# Swapping residues in a minibinder for ubiquitin-related modifier 1

The target is ubiquitin-related modifier 1 from Sordariales.

Target sequence: MAPEPETMPISVDFLGGLDTLFSNKTSHTISLPLLNPSDSSPANVGFLISYLVKHHLKHPRTEFFVQDDGHLTPGILVLINEADWELEGEEECELKAGDKVVFVSTMHGG

Starting binder sequence: SEEEEEKERREEAMEHLLKRLKDLIKIYEIFKKLSKEQRNIFRGAVLRRIDYVEKKIKRDFKDDPELYKKFKKELEERKKIFEELIKEE

A model of the two together, with the target as the first chain:
């Protein structure tokens, strides 16, 4: 009676030191639910980020990846299938099966 | 004035776009040795940003010769750096 949520594979890479926050592993295949369970909207990059924080982030200093409001820490670039997410709608960019997402810390010096 | 505020907003937006292009090129340079797949992803990101910026300069600054020349020069400098990185492969 209670169906399991349908998922899709998302390839996620962490570069620029971010891999140390995610089990010292650069490349991950994430089984991402098709729908955000909180509101049943189609999974987007914002949902992926929250999913990664909840299920895959293995570091006590979460501020190295996300701010208190759930947005990425400044200085992290996101590529979606070779496109800078800035041109694709950022957190609102809808994901589909087989998408490749890269998170890169650019190490911007203050 | 509304015109002055809009001009400042467009200038700030272009400065951001060019800075992001510089970051993408730096990332390509640092990580081009990782894997063919990752190298291709960053190369694509750089090329797409260059195209977007070139078109946006022409659209947003056609009536401002000083800023047009400034931003076009900055774009061409970044393009040259990237072209040299590709040749070294």
């Amino acid at each position: 009676m209670a169906p399991e949520p349908e998922t899709m594979p998302i390839s996620v890479d962490f570069l620029g030191g971010l891999d140390t926050l995610f089990s010292n592993k650069t490349s991950h295949t994430i089984s991402l639910p098709l729908l955000n369970p909180s509101d049943s909207s189609p999974a987007n990059v914002g949902f992926l980020i929250s999913y990664l924080v909840k299920h895959h982030l293995k570091h006590p200093r979460t501020e190295f990846f996300v701010q208190d409001d759930g947005h990425l820490t400044p200085g992290i670039l996101v590529l979606i299938n070779e496109a800078d997410w800035e041109l694709e709608g950022e957190e609102e960019c809808e994901l589909k099966a087989g998408d490749k997402v890269v998170f890169v810390s650019t190490m911007h010096g203050g | 004035s509304e015109e002055e505020e809009e001009k400042e907003r467009r200038e700030e937006a272009m400065e951001h776009l060019l800075k992001r292009l510089k970051d993408l090129i730096k990332i390509y340079e640092i990580f081009k040795k990782l894997s063919k797949e990752q190298r291709n992803i960053f190369r694509g990101a750089v090329l797409r940003r260059i195209d977007y910026v070139e078109k946006k300069i022409k659209r947003d600054f056609k009536d401002d010769p000083e800023l047009y020349k400034k931003f076009k020069k900055e774009l061409e400098e970044r393009k040259k750096i990237f072209e040299e990185l590709i040749k070294e492969e």

All structures here are computed, and every effect on binding is a prediction that has not been tested in the lab.

## R20→Y, L24→M and A45→W

The first mutant combines R20→Y and L24→M in the binder's first helix with A45→W in its second. It is predicted to bind far worse, so the starting design remains the parent sequence.

In the parent, R20 forms salt bridges with the target's D84 and E86, while L24 and A45 rest against target L77 and L79, respectively. The mutant has no reliable bound arrangement. Lost charge pairing or crowding by tryptophan could be responsible, but the swaps cannot be judged separately.

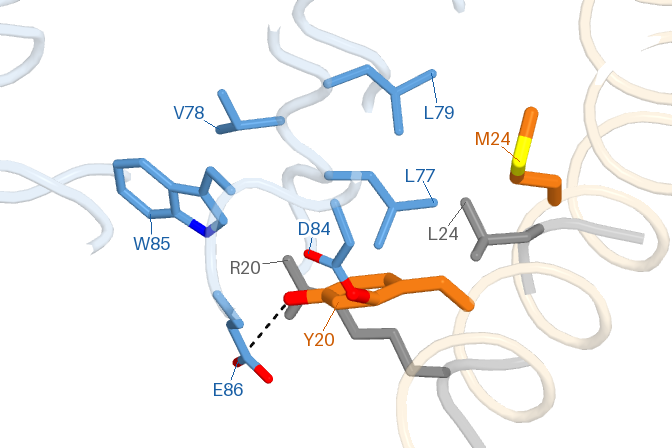
R20→Y and L24→M near target L77, D84 and E86, with old side chains in gray, new ones in orange and target residues in blue. Here and below, any dashes link polar atoms that lie close in one sampled model; the text goes by what most predictions agree on, which may be fewer bonds.

## Q38→H

With Q38→H in the second helix, the modelled interface improves greatly.

Glutamine lies against the target's L15. Histidine keeps that contact and adds a hydrogen bond to target D13, so its ring probably suits a spot where a hydrophobic residue sits beside an acid. The gain comes even though binder E37 now sits near the like-charged D13 and binder F31 loses touch with target G16. H38 joins the parent sequence.

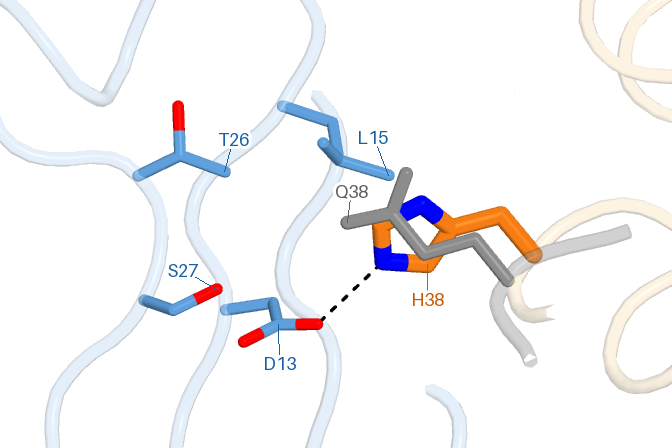
Q38→H beside target D13, L15 and T26.

## L17→Q, F42→L and R48→A

This mutant carries L17→Q in the first helix, plus F42→L and R48→A in the second. Together they are predicted to diminish binding sharply.

The parent's L17 only grazes target E86, but F42 nestles among target L15, L79 and V104, and R48 holds target E82 through a salt bridge and a backbone hydrogen bond. The mutant cannot be placed with confidence, perhaps because it gives up hydrophobic and polar support at once.

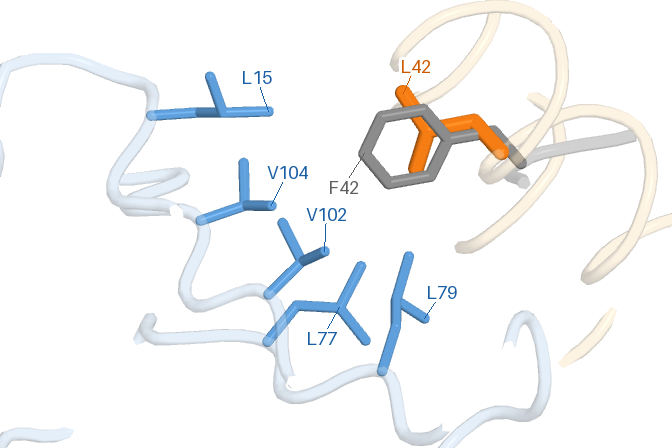
F42→L among target L15, L79 and V104.

## I27→V

Shortening a first-helix side chain with I27→V leaves predicted binding about the same.

Isoleucine touches the target's L77, whereas valine touches its V104. One hydrophobic contact seems to stand in for another, and the parent sequence keeps I27.

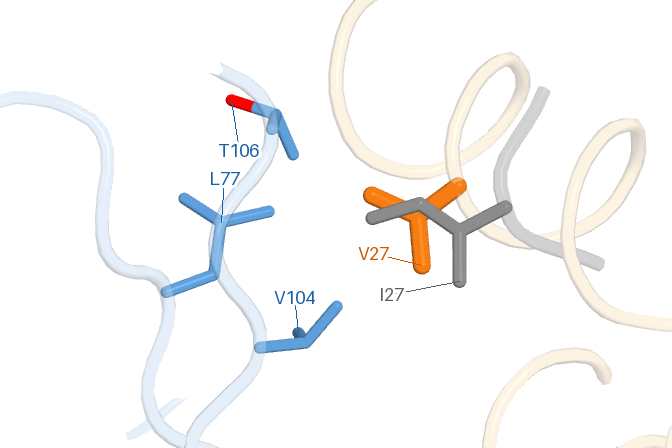
I27→V near target L77, V104 and T106.

## R49→N and Y52→W

When R49→N and Y52→W enter the second helix, the modelled interface deteriorates.

Asparagine replaces arginine's salt bridges to target D84 and E86 with a hydrogen bond to D84, and both positions still touch target L87. Elsewhere, binder R20 gains a salt bridge to E86, and binder I41 leaves target L79. These mixed changes do not reveal which swap does the harm.

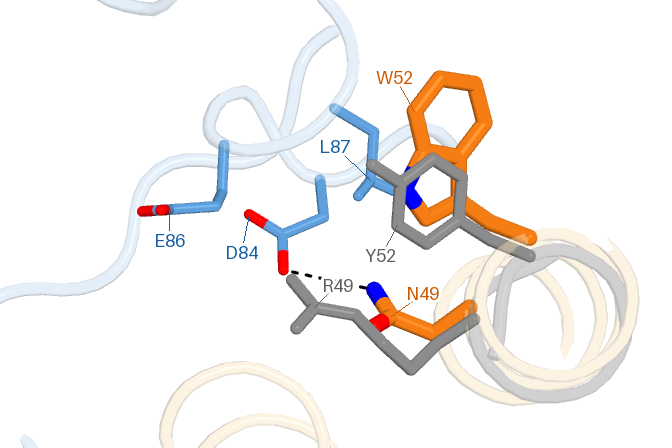
R49→N and Y52→W beside target D84, E86 and L87.

## R20→L

The single first-helix swap R20→L is predicted to diminish binding severely.

In the parent sequence, arginine leans on target L77 and forms a salt bridge with target D84. Leucine is hydrophobic but offers no charge, and no trustworthy complex emerges. This acidic part of the target appears to need a long, positive partner at position 20.

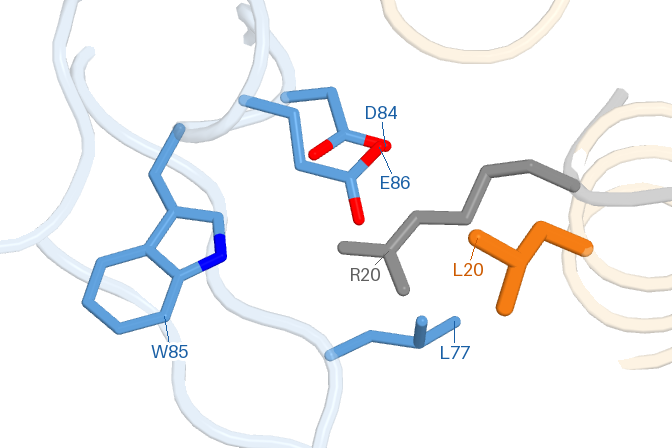
R20→L near target L77, D84 and E86.

## A45→R and R48→H

A mutant with A45→R and R48→H, both in the second helix, is predicted to bind much worse.

A45 sits against target L79, close enough for a hydrogen bond between its own backbone and that of target E82. Arginine may not fit there, and histidine may not reproduce R48's contacts with target E82 and A83. Both ideas are tentative, since the mutant's placement is uncertain.

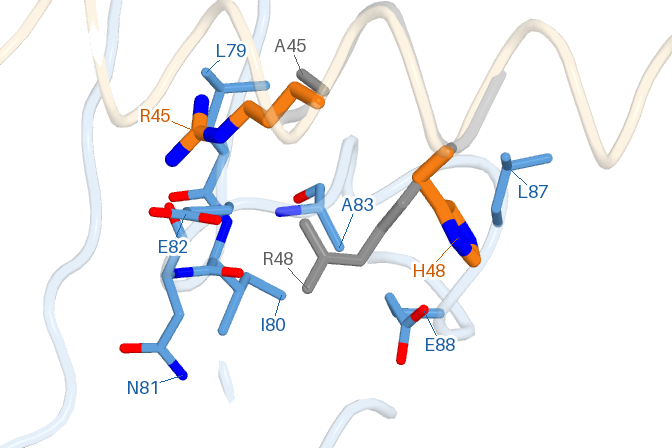
A45→R and R48→H laid onto the parent's pose, near target L79, E82 and A83.

## R20→E, E37→K and R49→L

Here R20→E in the first helix accompanies E37→K and R49→L in the second. The modelled interface deteriorates drastically.

In the parent, both arginines pair with target D84, R49 also pairs with target E86, and E37 pairs with target K100. Reversing the charges at 20 and 37 would turn attraction into repulsion, which may be why no convincing bound structure appears.

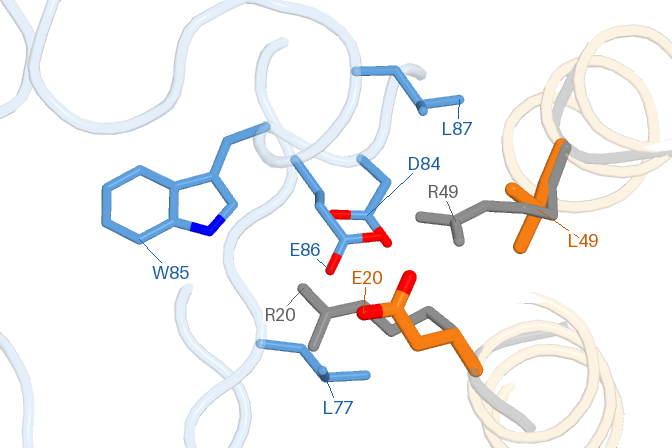
R20→E and R49→L laid onto the parent's pose, near target D84, E86 and L87.

## H16→F

With H16→F in its first helix, the binder is predicted to bind far worse.

Phenylalanine still touches target E86 but cannot make histidine's hydrogen bond to it. Meanwhile, binder R20 switches its salt bridge from target D84 to E86. A bulky nonpolar ring may sit poorly beside this acid and unsettle the nearby arginine, so the missing hydrogen bond need not be the cause.

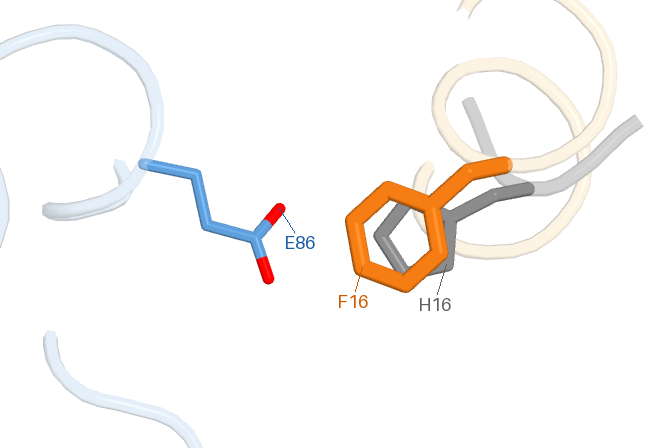
H16→F beside target E86.

## H16→L, I27→T and I41→E

Combining H16→L and I27→T in the first helix with I41→E in the second is predicted to diminish binding greatly.

L16 makes no lasting contact, while T27 still meets target L77. E41 gains a salt bridge to target K100, but it gives up isoleucine's contact with target L79 and brings negative charge near target D13. Binder R20 again trades target D84 for E86. Several of these changes could contribute.

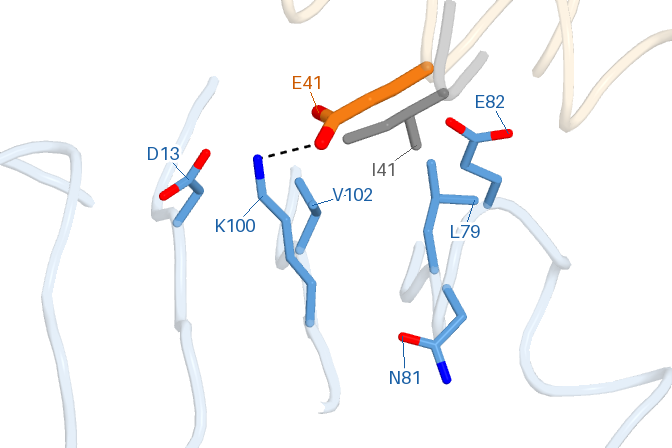
I41→E among target D13, L79, E82 and K100.

## I41→P

After the second-helix swap I41→P, the modelled interface deteriorates.

Isoleucine lies against target L79 and K100, whereas proline only skims L79 and E82. Nearby, binder E37 loses its salt bridge to K100, and binder H38 loses its hydrogen bond to target D13. Proline lacks the backbone hydrogen that helices rely on, so it may distort this whole stretch.

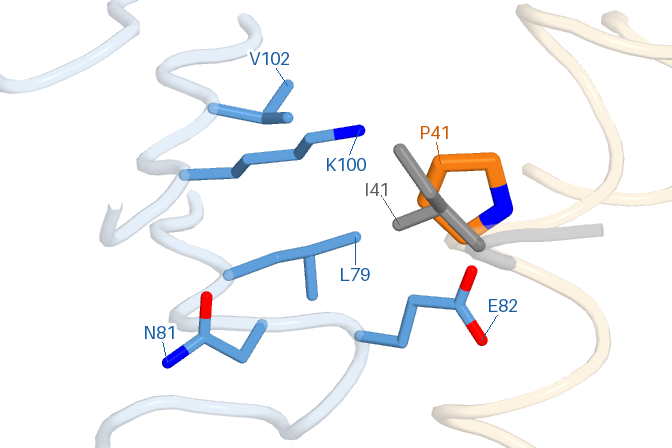
I41→P near target L79, E82 and K100.

## F42→L

On its own, F42→L gives a mutant that is predicted to bind much worse.

From the second helix, phenylalanine spans the target's strand residues L15, L79 and V104. Leucine hardly reaches even L79. Binder L24 and F31 pick up other contacts, apparently without compensating. Being hydrophobic seems insufficient here, and size and shape probably matter too.

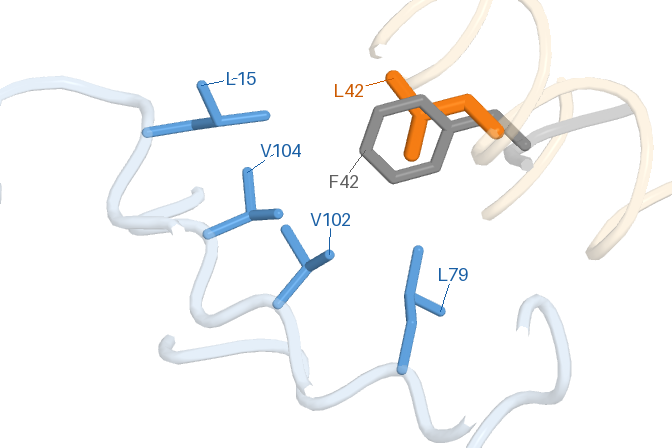
F42→L facing target L15, L79, V102 and V104.

## R48→K and R49→M

The neighboring second-helix swaps R48→K and R49→M are predicted to boost binding, and both enter the parent sequence.

Lysine gives up arginine's interactions with target E82, hydrogen bonds to the backbone of target N81 instead, and stays against target A83. Methionine loses the salt bridges to target D84 and E86 but lies along D84 and target L87. Binder I27 and I41 also lose touch with target L77 and L79, respectively.

The contacts do not readily explain the gain, though the new pair may fit this loop more comfortably. In this combination, at least, the old salt bridges are dispensable.

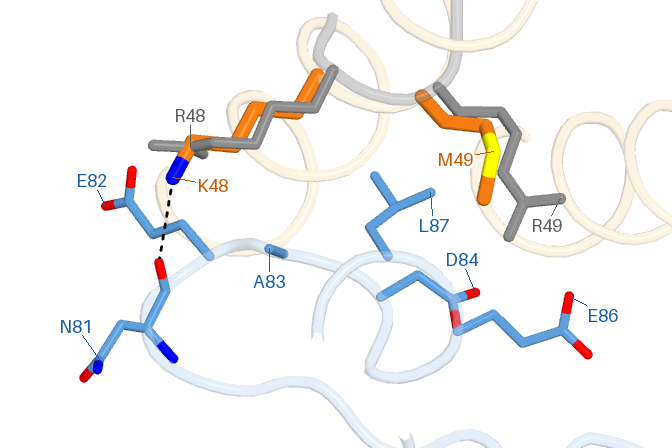
R48→K and R49→M along target N81, E82, A83, D84 and L87.

## H38→P and F42→W

With H38→P and F42→W in the second helix, the modelled interface deteriorates sharply.

Proline loses the hydrogen bond to target D13 and only brushes target L15. Tryptophan keeps target L79 but exchanges L15 and V104 for L77. Binder E37 and I41 both lose target K100. Helix distortion, an oversized ring or both could be at work.

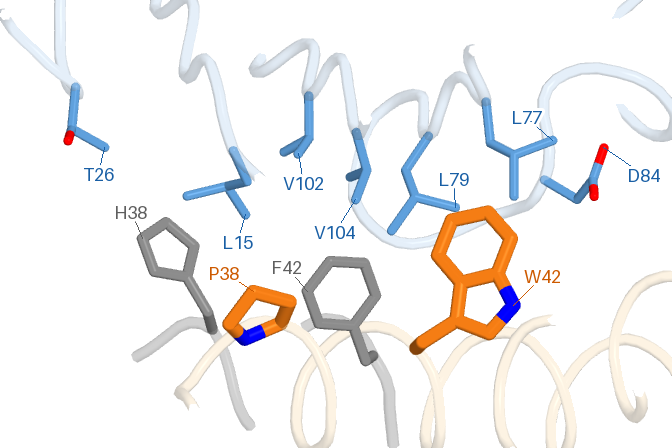
H38→P and F42→W near target L15, L77, L79 and V104.

## H16→V, I27→V and G44→S

This mutant pairs H16→V and I27→V in the first helix with G44→S in the second. It is predicted to bind better and becomes the parent sequence.

Glycine scarcely meets target E82, but serine rests against it and forms a hydrogen bond. V27 keeps target V104 and lets go of T106. V16 loses histidine's hydrogen bond to target E86, so that bond is not essential. Binder L17, R20 and D23 gain contacts with target E86, D84 and L77, respectively.

Serine's new bond and a closer fit of the first helix are both plausible contributors. I27→V made little difference in an earlier parent, but no swap is isolated here.

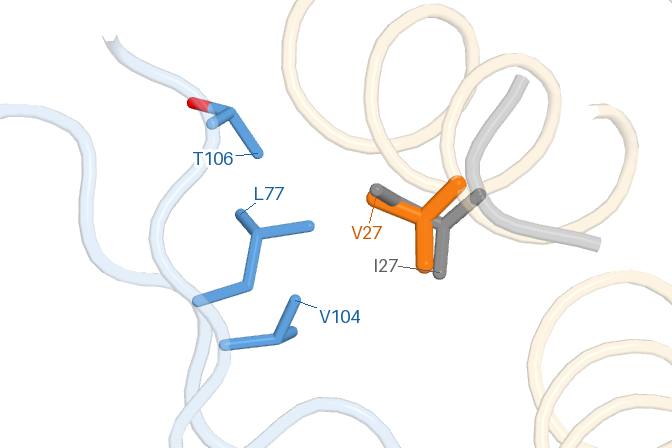
I27→V beside target L77, V104 and T106.

## K7→R

The first-helix swap K7→R leaves the modelled interface essentially unchanged.

Neither side chain makes a lasting contact with the target, and both carry the same charge, which probably explains the result. The parent sequence keeps K7.

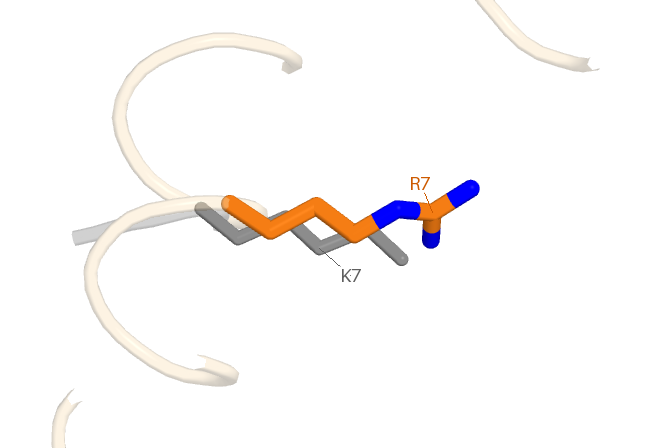
K7→R, with no target residue close enough to be drawn.

## The resulting binder

The best design carries H16→V, I27→V, Q38→H, G44→S, R48→K and R49→M. It is predicted to bind far better than the starting binder, and its interface is modelled with confidence.

Final binder sequence: SEEEEEKERREEAMEVLLKRLKDLIKVYEIFKKLSKEHRNIFRSAVLKMIDYVEKKIKRDFKDDPELYKKFKKELEERKKIFEELIKEE

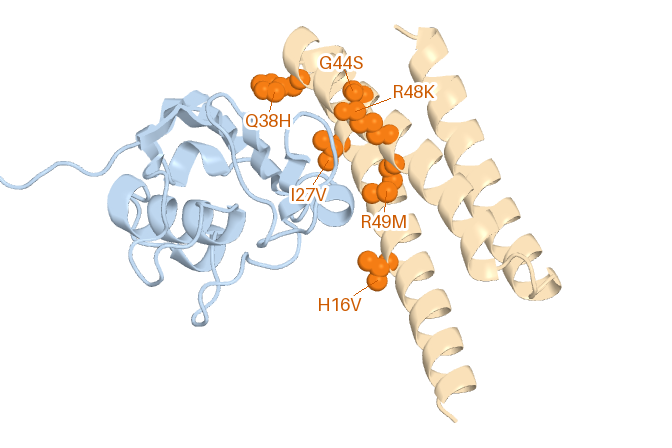
The whole final complex, with the target in pale blue, the binder in pale orange and side chains that differ from the start as orange spheres.

## What this target wants from a binder

Over the target's strands, the predictions favor well-fitted hydrophobic side chains. Binder position 42 does best with phenylalanine, covering target L15, L79 and V104, while position 27 accepts isoleucine or valine. Alongside this patch, histidine at 38 engages both target L15 and D13, and binder E37 and I41 meet target K100.

Along the target's acidic stretch from E82 to E86, the predictions favor arginine at binder position 20, paired with D84. Other salt bridges there look negotiable, since lysine at 48 with methionine at 49 outperforms two arginines. Valine at 16 and serine at 44 are favored as part of a combination, and the close backbone approach at 45 suggests keeping alanine.

The predictions argue against leucine at binder positions 20 or 42, phenylalanine at 16, and proline in the contacting part of the second helix. Bulky residues at 45 and reversed charges at 20 and 37 also look risky, though they appear only alongside other swaps.